Nanobody design against a bacterial adenine-specific DNA methyltransferase

The surface at issue on this bacterial adenine-specific DNA methyltransferase is a stretch of beta strand and the helices on either side of it, a mix of charged and hydrophobic side chains. All structures here are predicted, and every effect described reflects a computed assessment of the interface, not a measurement.

Target: MKRTNTELARNLRREQTPAERLLWNHLNAKQLGSLKFRRQHPIGDYIVDFVCPAKLLIIELDGGQHDEANNRINDAQRAKVLEAMGYQVIRFWNSEVLQNPEGVILVIRQCLGFVE

Starting nanobody: QVQLVESGGGSVQAGGSLRLSCAASGSISDIKWMGWFRQAPGKEREGVAALLTGLSYKYYADSVKGRFTVSLDNAKNTVYLQMNSLKPEDTALYYCAAREDTYLSVGIPSLYDYWGQGTQVTVSA

Backbone model:
């Protein structure tokens, strides 16, 4: 009996990284085609960084290249589970978001079905 | 479990054009990036052009922007590289490559899971 619903919810809402804040600044308030995004959202057994439920698009930001082989295996397994639930999963490095936000947004817009 | 087979290499004069093809087979439904690398003698393998499968997003190295076009024929599972206005500096062994993740670090060879055997492109002055 060491956790409350408040403590569990607090554990689900971690502080966002600079890359997550930058991306959220482009996604929130229906800025992309009036589509709503949610952040830190539970789907199945996972908490995803961003999701657009209307388009079944999940966006994940990854910060470290530490232990990249294990991270790639775990990320692939996570992606397969989420894809089996009907989602499209795309991933970016935090550094890609910070250094190339225009490229990241272009990919996201195309995943949402915008013609470029 | 994914096989990539290149074709279309050859010799041309500077200013000419070539079209490379890369036919993919096997377990291709998991492939997210397909594209082209090249390696000139004595140089490191470098990314040239790539695309996300199922999307219209495309990557080009600065050295080829405006001259090269990457495209995918989903029905044939074939990626193409149309190379126009070729320069002697484009001479290299060209490789088709594919990977199963969506990271934008497109030009890093170690991130690609599958490779073709390469096709030679030679551009004479």

Residues are numbered sequentially along each chain, not by an antibody convention. Mutations are always in the nanobody, and each candidate is built on and compared with the baseline, the best design so far.

Candidate 1 changes leucine 111 to arginine in CDR3. The starting nanobody has no reliable placement, so the leucine has no known partners. Predicted binding is essentially unchanged, and the baseline stays. The arginine forms a salt bridge with target Glu68 and rests against target Trp93, to no evident benefit.

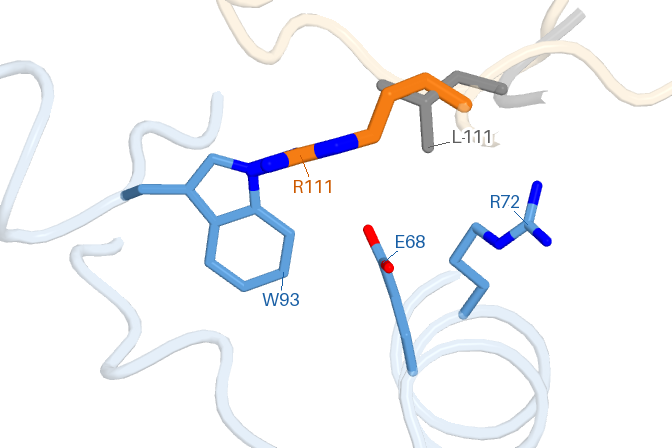
Leucine 111 to arginine near target Glu68, Arg72 and Trp93, with the old side chain gray, the new one orange and target residues blue. Here and below, any dashes link polar atoms that lie close in one sampled model; only those that persist from model to model count as bonds in the text.

Candidate 2 takes lysine 58 to asparagine in CDR2, again with no contacts to go on. Predicted binding is weaker. The complex remains uncertain and offers no explanation.

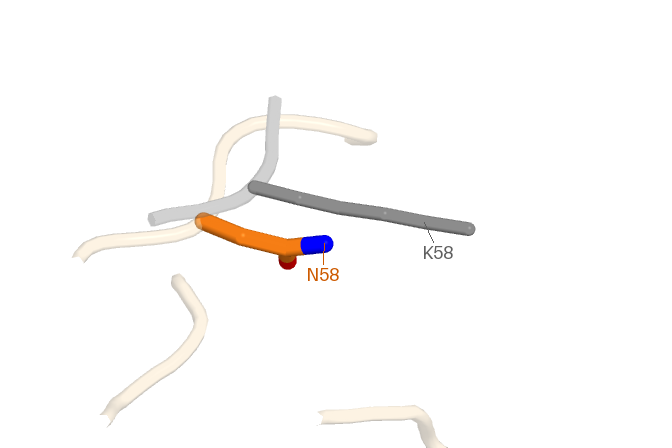
Lysine 58 to asparagine, with no target residue close enough to draw.

Candidate 3 mutates tyrosine 57 to isoleucine in CDR2, where the ring has no established contacts. The prediction is about level, and the nanobody still finds no definite position.

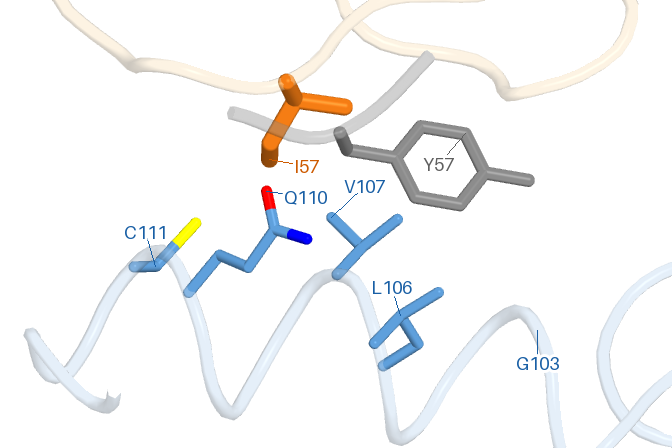
Tyrosine 57 to isoleucine near target Val107, Gln110 and Cys111.

Candidate 4 changes threonine 102 to isoleucine in CDR3, whose partners are likewise unknown. It comes out behind in the prediction. Losing the hydroxyl may matter, but the placement is too uncertain to tell.

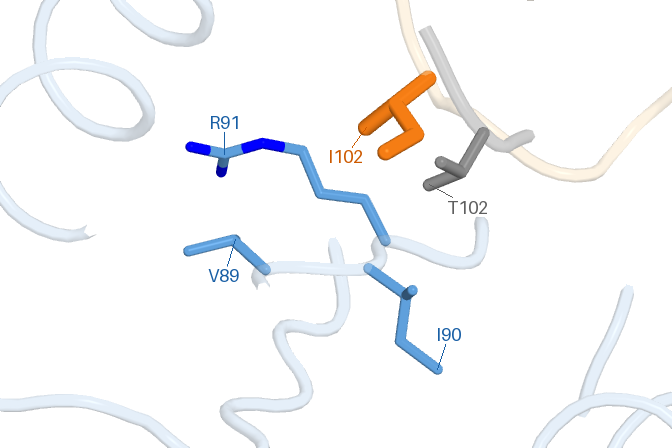
Threonine 102 to isoleucine beside target Val89, Ile90 and Arg91.

Candidate 5 takes leucine 104 to tyrosine, also in the unplaced CDR3. The result is a large predicted gain and a new baseline. The tyrosine lies against target Ile90, Phe92 and Val107, and its backbone hydrogen-bonds to that of target Arg91. The broad ring probably covers this hydrophobic patch better than leucine, anchoring the loop along the strand.

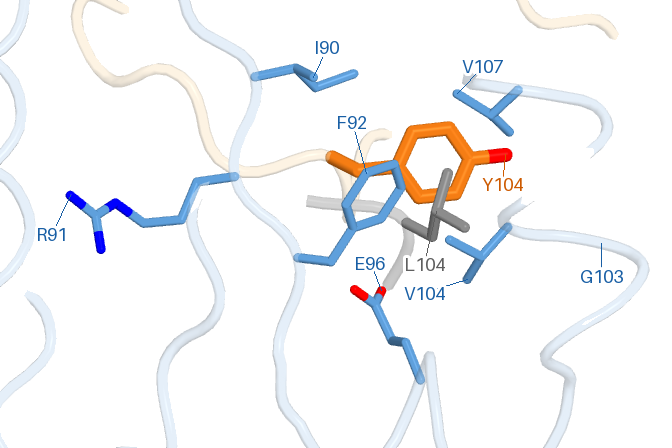
Leucine 104 to tyrosine among target Ile90, Arg91, Phe92 and Val107.

Candidate 6 combines aspartate 30 to lysine in CDR1 with leucine 55 to tyrosine in CDR2. The aspartate forms a salt bridge with target Lys80, and the leucine touches target Leu57, Gln88 and Cys111. This is a far poorer predicted binder, with no dependable placement. Charge repulsion, crowding by the ring, or both could be responsible.

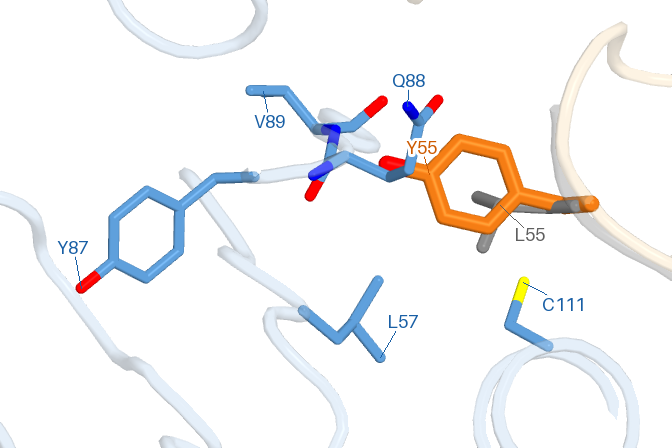
Leucine 55 to tyrosine, laid onto the earlier design's pose, near target Leu57, Gln88 and Cys111.

Candidate 7 mutates threonine 53 to aspartate, at a CDR2 position that only grazes target Gln88. Predicted binding is weaker. The aspartate is just as peripheral, but binder Leu55, Tyr104 and Ser105 lose contact with target Leu57, Ile90 and Trp93, respectively, which suggests the loops shift.

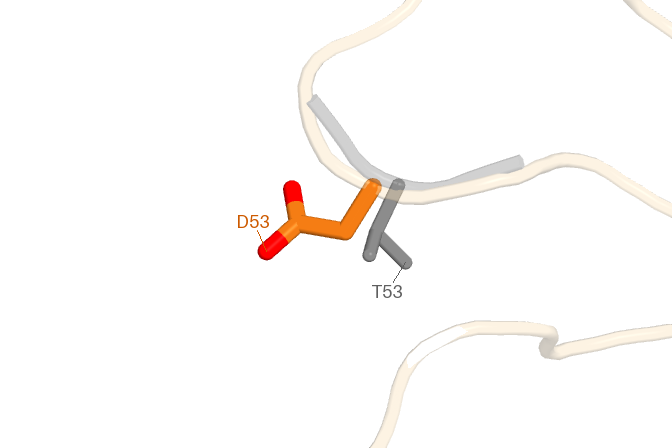
Threonine 53 to aspartate, with no target residue within drawing range.

Candidate 8 pairs glycine 54 to histidine with tyrosine 57 to methionine. The glycine brushes target Gln88, while the tyrosine sits against target Val107, Gln110 and Cys111. The pair brings a predicted loss. Both new residues keep those neighbors, but binder Leu55 leaves target Leu57. Either mutation might disturb the fit of CDR2.

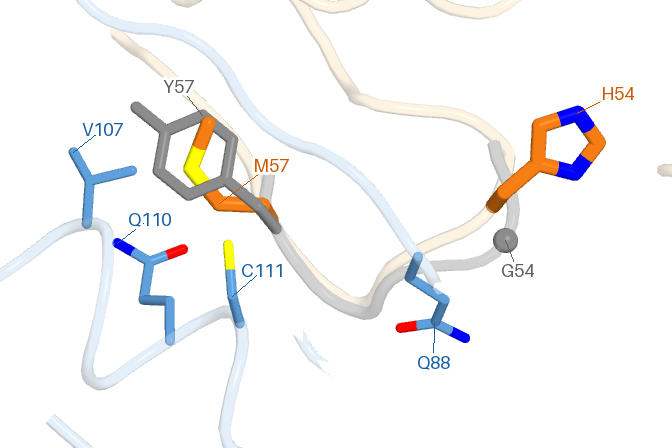
Glycine 54 to histidine and tyrosine 57 to methionine, with target Gln88, Val107, Gln110 and Cys111.

Candidate 9 shortens glutamate 100 to aspartate in CDR3, where it has only glancing contact with target Ala76. It is expected to be a weaker binder. The aspartate skims target Arg72 and Ala76, a difference too small to explain the result.

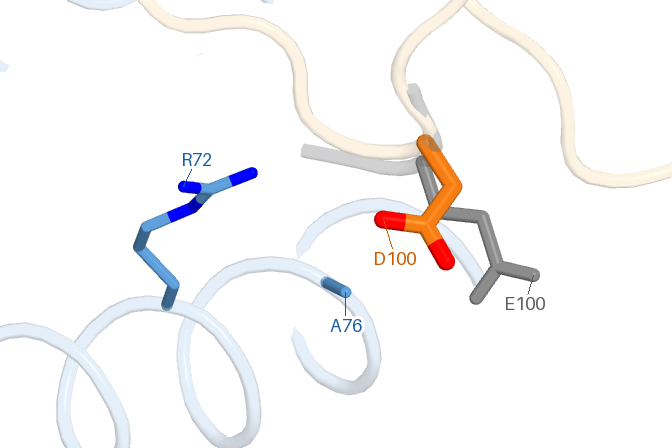
Glutamate 100 to aspartate near target Arg72 and Ala76.

Candidate 10 joins serine 56 to asparagine in CDR2 with leucine 111 to arginine. The serine hydrogen-bonds to the backbone of target Gln110, and the leucine's backbone to target Arg72. Predicted binding is stronger, and both mutations enter the baseline. The arginine keeps the backbone bond and adds a salt bridge with target Glu68. The asparagine lightly touches target Gln110, Cys111 and Gly113, while binder Tyr104 loses target Ile90. The salt bridge may help, but arginine alone made no difference in candidate 1, so neither mutation can be given the credit.

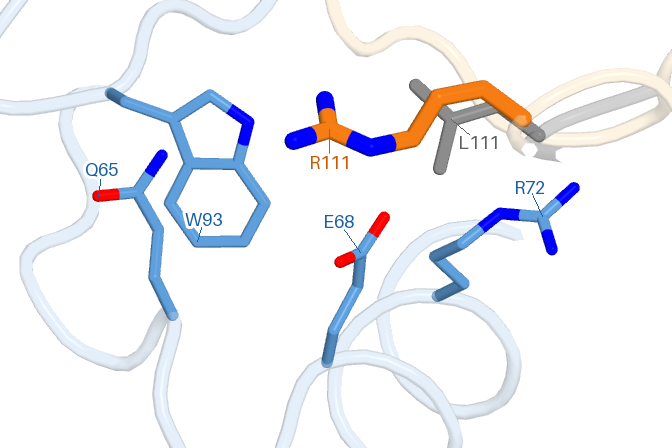
Leucine 111 to arginine with target Gln65, Glu68, Arg72 and Trp93.

Candidate 11 changes aspartate 101 to serine in CDR3. The aspartate lies against target Arg72 in a salt bridge, though close to the like charge of target Asp75. The candidate falls behind in the prediction. Serine makes no lasting contact, and binder Tyr103 also loses target Arg72. The salt bridge apparently outweighs the nearby repulsion.

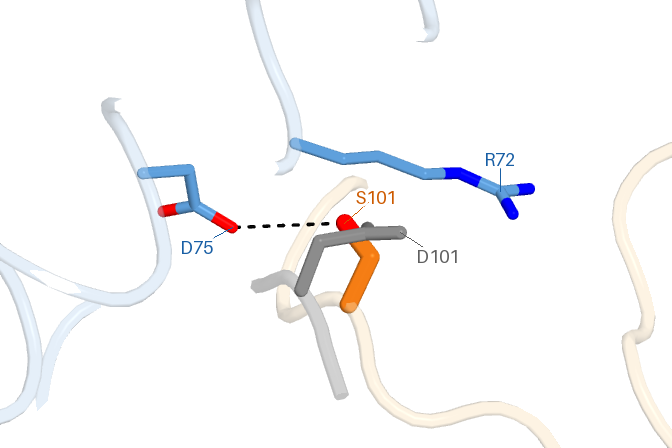
Aspartate 101 to serine beside target Arg72 and Asp75.

Candidate 12 makes tyrosine 57 to leucine and aspartate 101 to asparagine, altering the contact with target Val107, Gln110 and Cys111 and the bridge to target Arg72. Predicted binding is much weaker. The leucine keeps the ring's neighbors and adds target Ile90, but the asparagine holds no steady contact. Binder Tyr103 loses target Arg72, and binder Leu55 loses target Leu57. The missing charge is a likely contributor, given candidate 11, though the leucine may add to the cost.

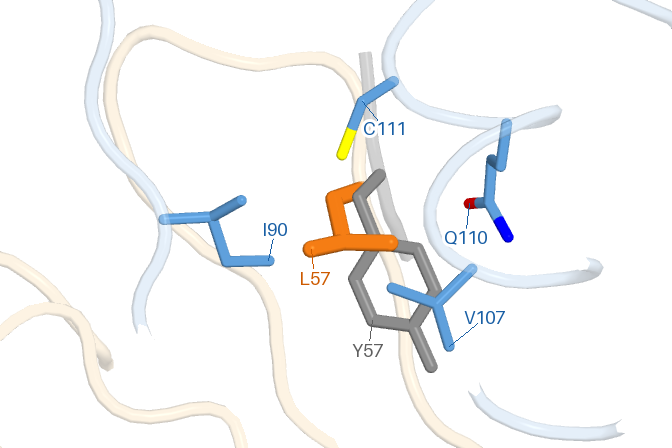
Tyrosine 57 to leucine near target Ile90, Val107, Gln110 and Cys111.

Candidate 13 mutates aspartate 101 to leucine, again replacing the partner of target Arg72. The predicted loss is large, and the complex is no longer well defined. A hydrophobic side chain cannot pair with arginine and probably suits these charged surroundings even less than serine.

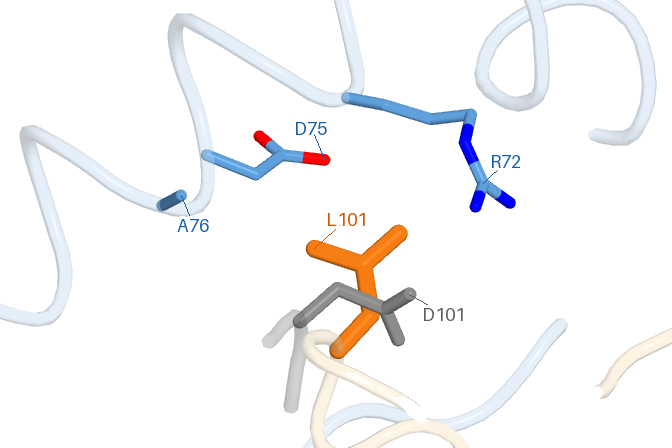
Aspartate 101 to leucine with target Arg72, Asp75 and Ala76.

Candidate 14 takes leucine 52 to glycine, removing a CDR2 side chain that rests on target Ile90. It is a better predicted binder and becomes the baseline. Glycine makes no steady contact, but binder Trp33 and Leu55 now reach target Ile90, with the leucine giving up target Leu57. The backbone of binder Asn56 also bonds to target Gln88. The freed space seems to let neighboring residues settle onto the strand.

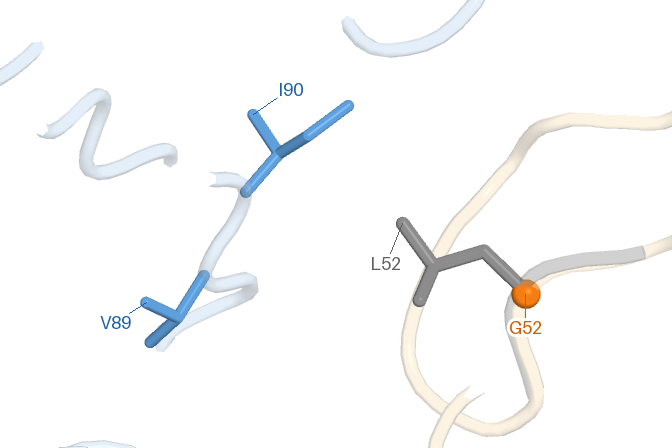
Leucine 52 to glycine near target Val89 and Ile90.

Candidate 15 changes tryptophan 33 to arginine in CDR1, where the ring covers target Ile90. It comes out far behind in the prediction. The arginine hardly reaches that residue, binder Asn56 loses its hold on target Gln88 and Cys111, and binder Asp101 packs less against target Arg72. New polar contacts, including a salt bridge from binder Arg111 to target Asp67, do not compensate. A charged chain is probably poor cover for a hydrophobic spot.

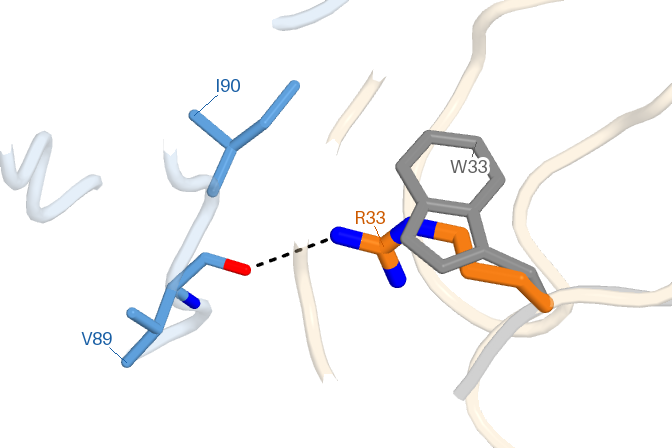
Tryptophan 33 to arginine beside target Val89 and Ile90.

Candidate 16 combines lysine 58 to asparagine with valine 106 to proline in CDR3. The lysine bonds to target Gln110 through its backbone, and the valine has no regular partner. Predicted binding holds about even, so the baseline stays. The backbone bond survives, as it needs no particular side chain, and proline stays clear of the target. Binder Trp33 loses target Ile90 without an evident net cost.

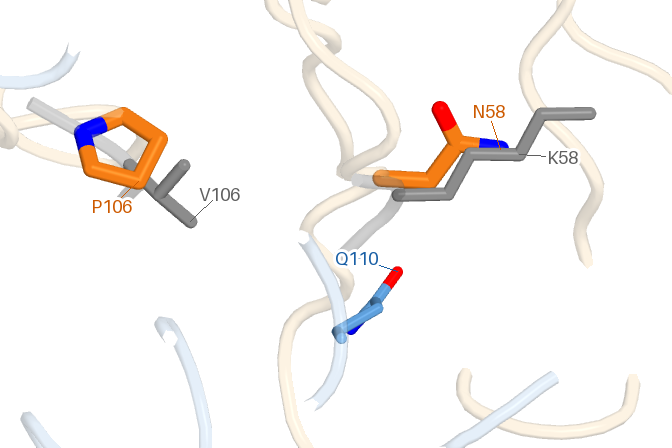
Lysine 58 to asparagine and valine 106 to proline, with target Gln110.

Candidate 17 pairs aspartate 30 to phenylalanine with leucine 55 to tyrosine. The aspartate bridges to target Lys80, and the leucine touches target Gln88, Ile90 and Cys111. It is expected to be a far weaker binder and has no reliable placement. As in candidate 6, the bridge is removed and a ring added at position 55, so their effects cannot be separated.

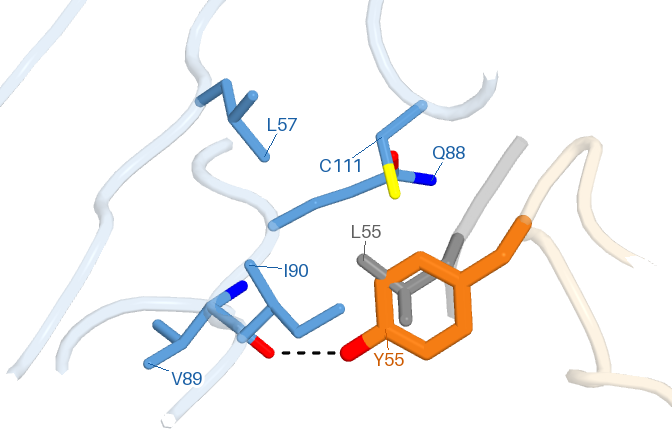
Leucine 55 to tyrosine among target Leu57, Gln88, Ile90 and Cys111.

The best design is candidate 14, which carries leucine 52 to glycine, serine 56 to asparagine, leucine 104 to tyrosine and leucine 111 to arginine. It has a confidently modelled interface and is a far better predicted binder than the start.

Final nanobody: QVQLVESGGGSVQAGGSLRLSCAASGSISDIKWMGWFRQAPGKEREGVAALGTGLNYKYYADSVKGRFTVSLDNAKNTVYLQMNSLKPEDTALYYCAAREDTYYSVGIPSRYDYWGQGTQVTVSA

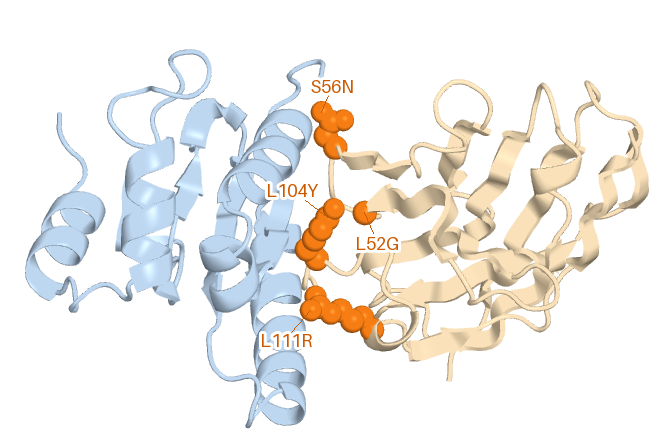
The final complex, with the target pale blue, the binder pale orange and the side chains that differ from the start as orange spheres.

The predictions favor an aromatic residue at binder position 104, over target Ile90, Phe92 and Val107, and an acid at 101 for target Arg72. Around them, binder Thr102 and Tyr104 pair with the backbone of target Arg91, Thr102 hydrogen-bonds to target Asp75, and binder Tyr103 bonds to target Asp62 while packing on target Trp93. Glycine at binder position 52 appears to leave room for Trp33 and Leu55 to cover target Ile90.

At the edges, binder Asn56 and Tyr57 meet target Gln110 and Cys111, and binder Asp30, Lys32 and Asp113 form salt bridges with target Lys80, Glu83 and Arg72, respectively. The individual worth of these contacts is untested, and binder Arg111 has no steady contact in the final model. The predictions argue against neutralizing binder position 101, placing arginine at 33 or aspartate at 53 or 100, and removing the acid at 30 while putting tyrosine at 55.